The starting design is a nanobody modelled against YoeB, a putative mRNA interferase from bacteria. It lies across the target's strands and the loops beside them, using both its CDRs and its framework. Everything said here about binding, structures and outcomes alike, comes from computational prediction rather than measurement.

Target sequence: MRSLVFEGRTWEAYEKMREADKKLHKALCRLLKEMLRSEDPTTGIGKPEPLKHNLSGLWSRRISQKDRLIYRFDDNAIYIFAIGGHYDQS

Starting nanobody: QLQLVESGGGLVQAGGSLRLSCTASGSAYAMGWFRQGPGKEREFVAVIFIKNGVTYYVDSVKGRFTISRDNAKNTLYLQMNSLKSEDTAVYYCAAAKGMTMDFDYWGKGTRVTVSS

Co-folded model of the target and the binder:
Amino acid sequence: MRSLVFEGRTWEAYEKMREADKKLHKALCRLLKEMLRSEDPTTGIGKPEPLKHNLSGLWSRRISQKDRLIYRFDDNAIYIFAIGGHYDQS
Amino acid sequence: QLQLVESGGGLVQAGGSLRLSCTASGSAYAMGWFRQGPGKEREFVAVIFIKNGVTYYVDSVKGRFTISRDNAKNTLYLQMNSLKSEDTAVYYCAAAKGMTMDFDYWGKGTRVTVSS
């Protein structure tokens, strides 16, 4: 089972989402749990897609219609680069 | 709409350093550097997610290049150290306005030549 690493200020975004939007936060946690249980983080819920323009190794999953989880991974961990546009961009 | 203007390119000897700058006319979700060497396809170099400050690099430049941003000047930087001849390229600043990470805005590029 891989570890989960929140890069930069993504833990702050996680906490803001938990307080402000419980439904969205539950959806995020479902994604994270599935990714940690899986041997292949490139398949599963949220329509995982590699980012365009050959940003090799970066992936996106949908938390909702508007909000995305941007991540990469190796054998040891899943690294969270961005969580939701609303909580990362305002 | 969003305009990006690079500067700082030039001729430098191998092992040397150079800092590229990119001034943006507005805000972005993410900004990055891409490069295109002679006869090669454009490749990703580095990205910064503007609000949360997270950075990511292509493996070939890790430990040598540093992407950063000066919010007050709305300026993106690429510090390039320990330059090699294979770093010779036109360097482009690019921006994505949203989480789809569609880089739709590009500068005209600045040329970097690394001589042996």

Numbering is sequential along each chain, not by an antibody scheme. In and around CDR2, the binder's Phe49, Asn52, Val54 and Tyr56 gather about the target's Phe81. From CDR3, Met99 and Met101 meet the target's Ile70, and Asp102 forms a salt bridge with its Lys52. The binder's Phe103 joins framework residues Phe34 and Phe44 against the target loop carrying His53 and Leu55. Each mutant is built on the best design so far, the incumbent, and compared with it.

The first mutant has glutamate in place of Phe103, and it ranks lower. The ring lay against the target's His53 and Leu55, with a backbone hydrogen bond to His53, whereas glutamate only grazes Gln89. Other binder residues take up His53, but Met101 loses its contacts. A charge probably suits this partly hydrophobic spot badly.

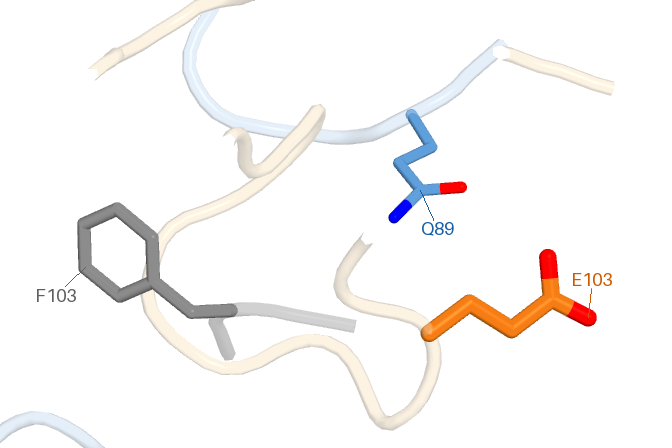
Glutamate (orange) in place of Phe103 (gray), with the target's Gln89 (blue) and the old binder superposed on the new pose. Each close-up shows one of several predicted models, with close polar atoms joined by dashes; the discussion ignores those that don't recur across predictions.

With tryptophan in place of Tyr29, in CDR1, and arginine in place of Tyr56, the nanobody is a poorer predicted binder. Tyr56 hydrogen-bonded to the backbone of the target's Ser56 and rested on Leu58, Arg72 and Phe81. Arginine keeps only the Phe81 packing and brings its positive charge near Arg72, a plausible penalty. Neither ring at 29 makes much contact.

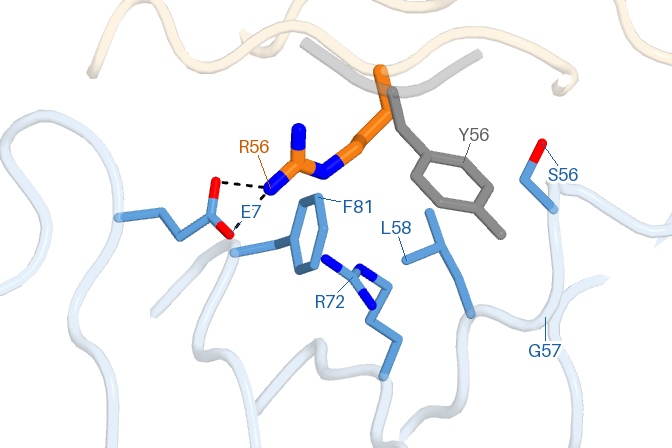
Arginine in place of Tyr56, among the target's Ser56, Leu58, Arg72 and Phe81.

Leucine in place of both Phe49 and Tyr56 makes binding less likely, by the model. Phe49 covered the target's Ile70, Phe81 and Ala82, a patch that leucine scarcely reaches. At 56, leucine keeps Leu58 and Phe81 but gives up Arg72 and the hydrogen bond. Hydrophobicity without the rings' reach seems insufficient.

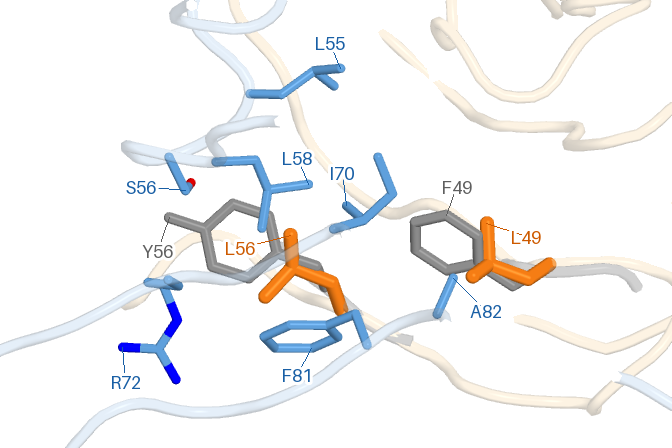
Leucines in place of Phe49 and Tyr56, facing the target's Leu58, Ile70, Arg72, Phe81 and Ala82.

Next come isoleucine in place of Val54 and phenylalanine in place of Tyr56, and the pair ranks lower. Both keep their packing partners, but without the tyrosine hydroxyl the bond to the target's Ser56 is gone. The binder's Phe103 also loses its backbone bond to His53, so the cost cannot be pinned on one change.

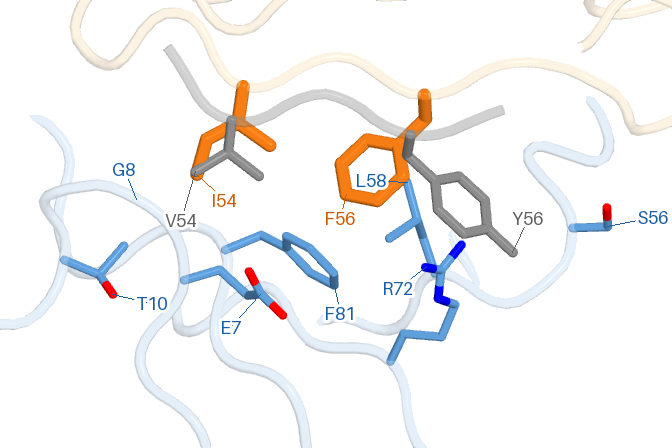
Isoleucine in place of Val54 and phenylalanine in place of Tyr56, near the target's Glu7, Ser56, Leu58 and Phe81.

Valine in place of Phe49, together with lysine in place of Tyr56, gives a poorer predicted binder. Valine retains the target's Phe81 but not Ile70 or Ala82. Lysine loses the hydrogen bond and, like arginine, sits near the target's Arg72. Thinner packing and charge repulsion may both contribute.

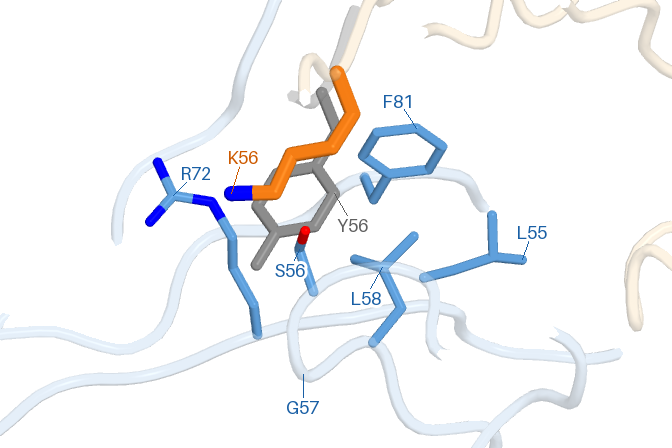
Lysine in place of Tyr56, beside the target's Ser56, Arg72 and Phe81.

With phenylalanine in place of Tyr29 and leucine in place of Lys97, in CDR3, the mutant ranks higher and becomes the incumbent. Phe29 settles onto the target's Ile70, which tyrosine only brushed, as might be expected of a less polar ring. Lys97 skimmed the target's Gln89, and leucine finds no lasting partner. Meanwhile, the binder's Lys51 and Asn52 gain backbone hydrogen bonds to the target's Arg9. Either swap could be responsible.

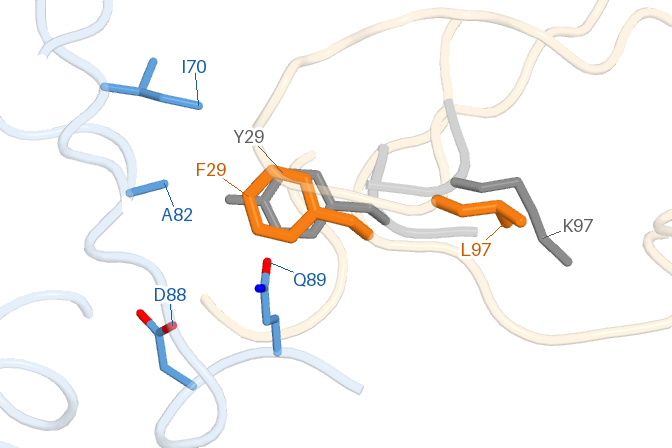
Phenylalanine in place of Tyr29 and leucine in place of Lys97, with the target's Ile70, Ala82, Asp88 and Gln89.

Tyrosine in place of Phe103 leaves the nanobody less likely to bind, by the model. The ring still lies on the target's His53 and Leu55, but the binder's Phe34 parts from Leu55 and the Arg9 hydrogen bonds disappear. Perhaps this aromatic cluster accommodates an added hydroxyl poorly.

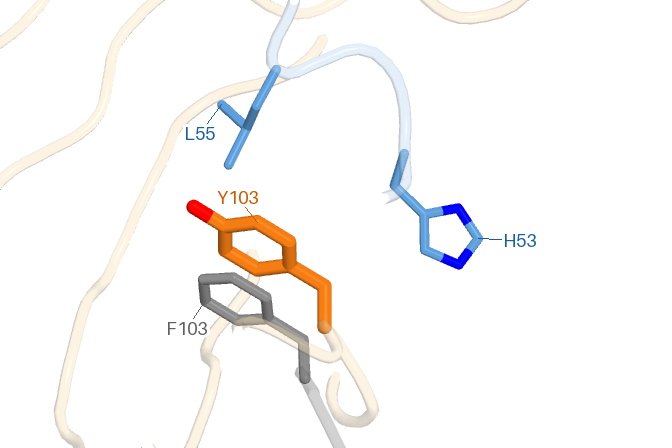
Tyrosine in place of Phe103, against the target's His53 and Leu55.

A mutant with leucine in place of Met101 ranks lower. Either side chain touches the target's Leu51 and Ile70, so the contacts do not explain the result.

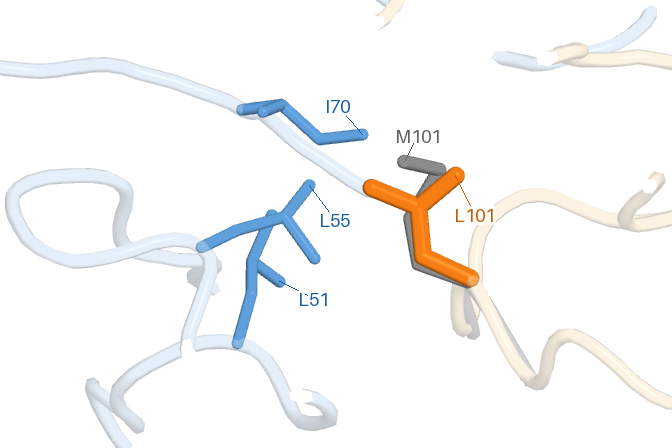
Leucine in place of Met101, with the target's Leu51, Leu55 and Ile70.

Putting tyrosine back in place of Phe29, with isoleucine in place of Val54, yields a poorer predicted binder. The ring at 29 again only skims the target's Ile70, and the Arg9 contacts go, although isoleucine adds the target's Gly8 to Glu7 and Phe81. This fits a preference for phenylalanine at 29 without isolating it.

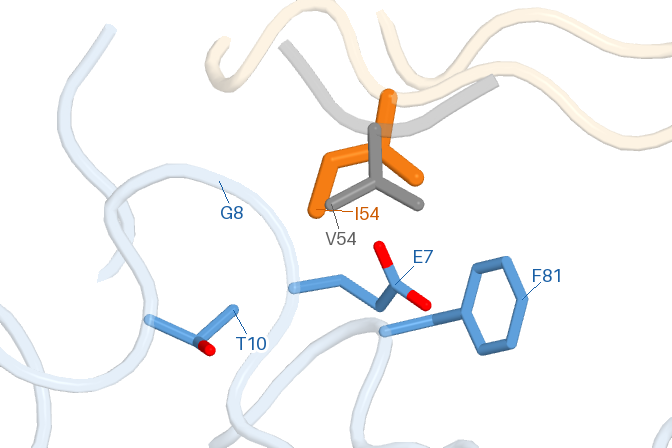
Isoleucine in place of Val54, near the target's Glu7, Gly8, Thr10 and Phe81.

Leucine in place of Phe49, now on its own, ranks lower. It holds the target's Phe81 but lets go of Ile70 and Ala82, and the binder's Asn52 comes away from Arg9. As the valine mutant also suggested, spanning these strand residues appears to take a broad ring.

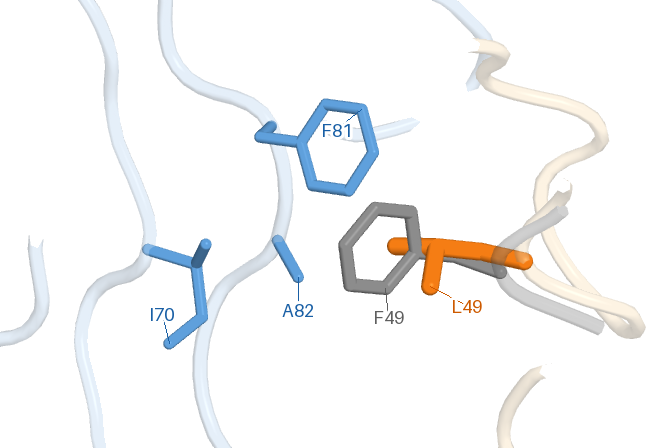
Leucine in place of Phe49, over the target's Ile70, Phe81 and Ala82.

The model finds binding less likely with asparagine in place of Tyr56 and tryptophan in place of Met99. Asparagine bonds to the backbone of the target's Leu55 instead of Ser56 and keeps Phe81, but leaves Leu58 and Arg72. In the incumbent, Met99 lies along the target's Arg68, Ile70, Ala82, Ile83 and Gly84. Tryptophan, possibly too bulky to follow it, meets only Arg68 and Gly85.

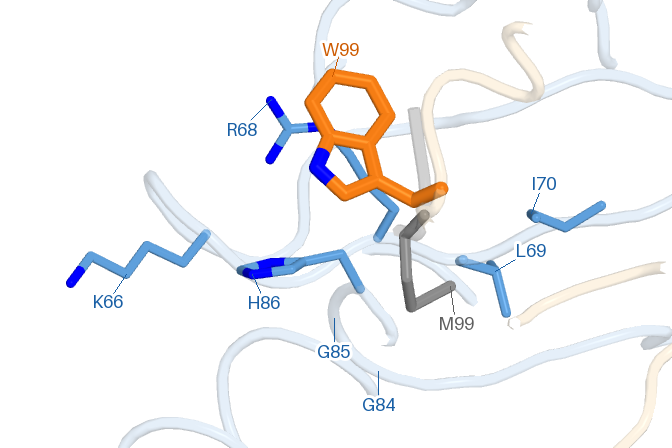
Tryptophan in place of Met99, by the target's Arg68, Ile70, Gly84 and Gly85.

Leucine in place of Met99 makes a poorer predicted binder. It touches the target's Arg68, Gly84 and Gly85 but misses Ile70, Ala82 and Ile83, and the binder's Phe29 slips off Ile70 too. Methionine's long, unbranched chain probably follows this surface better than either replacement.

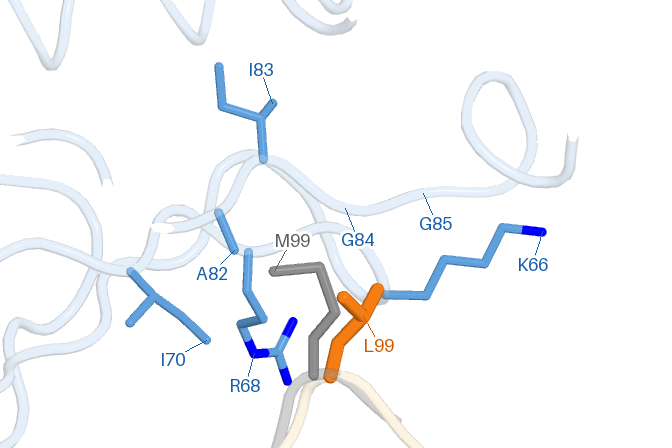
Leucine in place of Met99, with the target's Arg68, Ile70 and Ala82 through Gly85.

Phenylalanine in place of Tyr56, as a single swap, ranks lower. The ring keeps the target's Leu58, Arg72 and Phe81 and touches Ser56, but cannot hydrogen-bond to it. The binder's Lys51 also loses its bond to Arg9. Since only the hydroxyl is removed, this is the cleanest evidence that it matters.

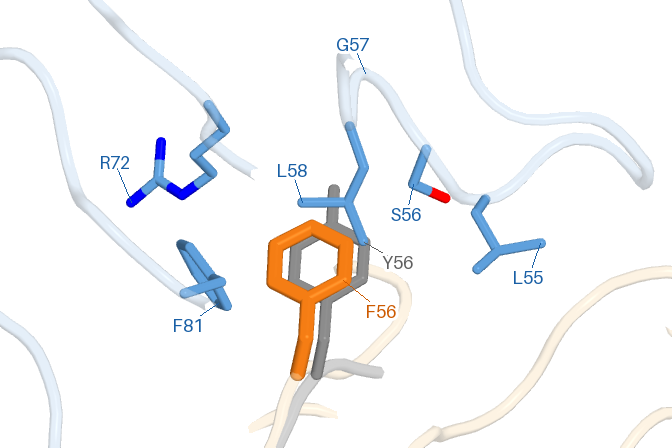
Phenylalanine in place of Tyr56, among the target's Ser56, Leu58, Arg72 and Phe81.

With methionine in place of Val54, the design is less likely to bind, by the model. The position still meets the target's Glu7 and Phe81, but the binder's Phe49 loses Phe81 and the Arg9 hydrogen bonds break. A longer side chain here may crowd its neighbours.

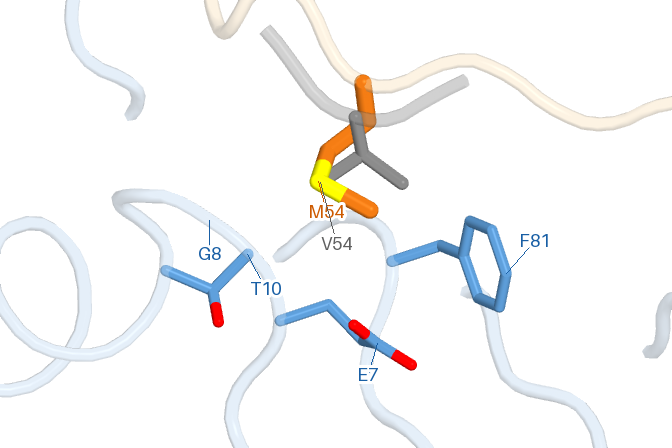
Methionine in place of Val54, beside the target's Glu7, Gly8, Thr10 and Phe81.

Phenylalanine in place of Thr55, in CDR2, gives a better predicted binder and is carried forward. Old and new residues alike only brush the target's Phe81, while the binder's Val47 gains contact with the target's Leu55. The effect may be indirect, since the position's own contacts do not account for it.

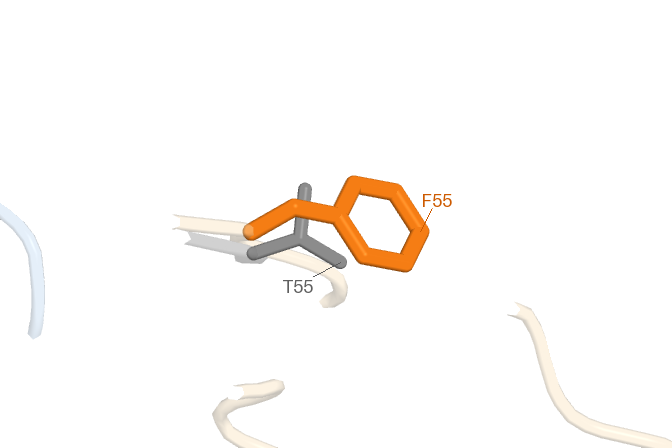
Phenylalanine in place of Thr55, with no target residue near enough to draw.

Arginine in place of Met101 ranks lower than this new incumbent. It keeps the target's Leu51, forms a salt bridge with Glu49 and hydrogen-bonds to the backbone at Pro50 and Lys52. However, it leaves Ile70 and sets its charge close to that of Lys52. Elsewhere, Phe29 loses the target's Ile70, and hydrogen bonds to its Phe81 and His53 go. The new polar contacts apparently do not repay those losses.

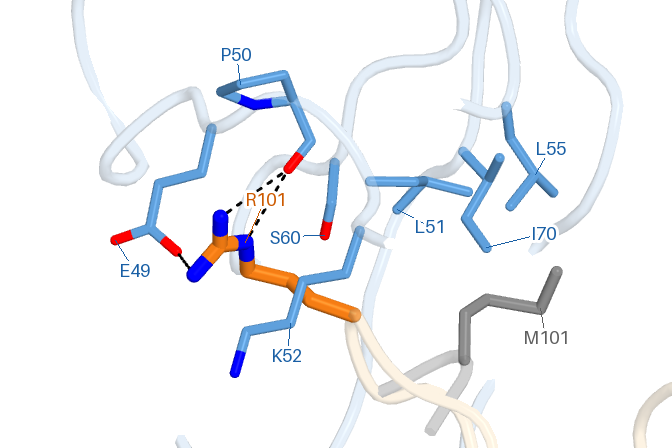
Arginine in place of Met101, with the target's Glu49, Pro50, Leu51, Lys52 and Ile70.

With phenylalanine in place of Asn52 and alanine in place of Val54, the mutant is more likely to bind, by the model, and both swaps are kept. Asn52 touched the target's Thr10 and bonded to the Phe81 backbone. Phenylalanine gives up that bond, keeps Thr10 and the main-chain bond with Arg9, and extends onto hydrophobic Ala13, Ala82 and Ile83. Alanine still meets the target's Glu7 and Phe81 and may leave room for the ring, though neither swap is tested alone.

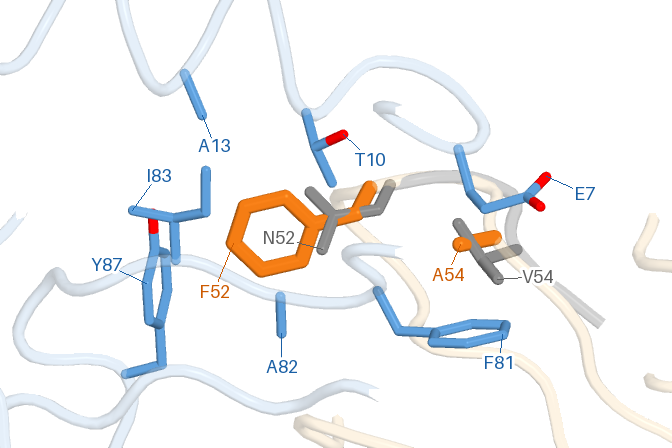
Phenylalanine in place of Asn52 and alanine in place of Val54, facing the target's Glu7, Thr10, Ala13, Phe81, Ala82 and Ile83.

That mutant is the best overall, ranking far higher than the start, with a confidently predicted interface. It carries Phe29, Phe52, Ala54, Phe55 and Leu97.

Final nanobody: QLQLVESGGGLVQAGGSLRLSCTASGSAFAMGWFRQGPGKEREFVAVIFIKFGAFYYVDSVKGRFTISRDNAKNTLYLQMNSLKSEDTAVYYCAAALGMTMDFDYWGKGTRVTVSS

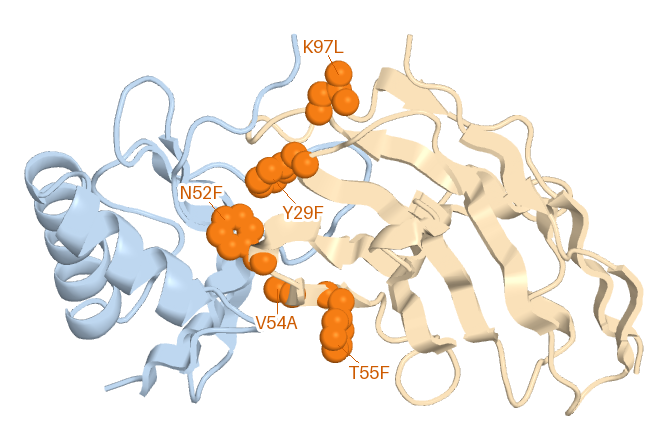
The final complex, with the target pale blue, the binder pale orange and side chains that differ from the start as orange spheres.

Against YoeB, the predictions favor hydrophobic cover over the target's Ile70 and Phe81 through Ile83, secured by hydrogen bonds to its backbone at Arg9 and Ser56. On the binder, that means phenylalanine at 49, tyrosine with its hydroxyl at 56, and flexible methionines at 99 and 101, while Phe103, Phe34 and Phe44 hold the target's His53 to Leu55 loop. They also favor Phe29 paired with Leu97, Phe52 paired with a small Ala54, and Phe55 despite its slight contact. They disfavor smaller aliphatic residues at 49, a longer chain at 54, leucine for either methionine, and added polarity at 103. Every mutant that brings a positive charge near the target's Arg72 or Lys52 also ranks lower, even when it gains a salt bridge.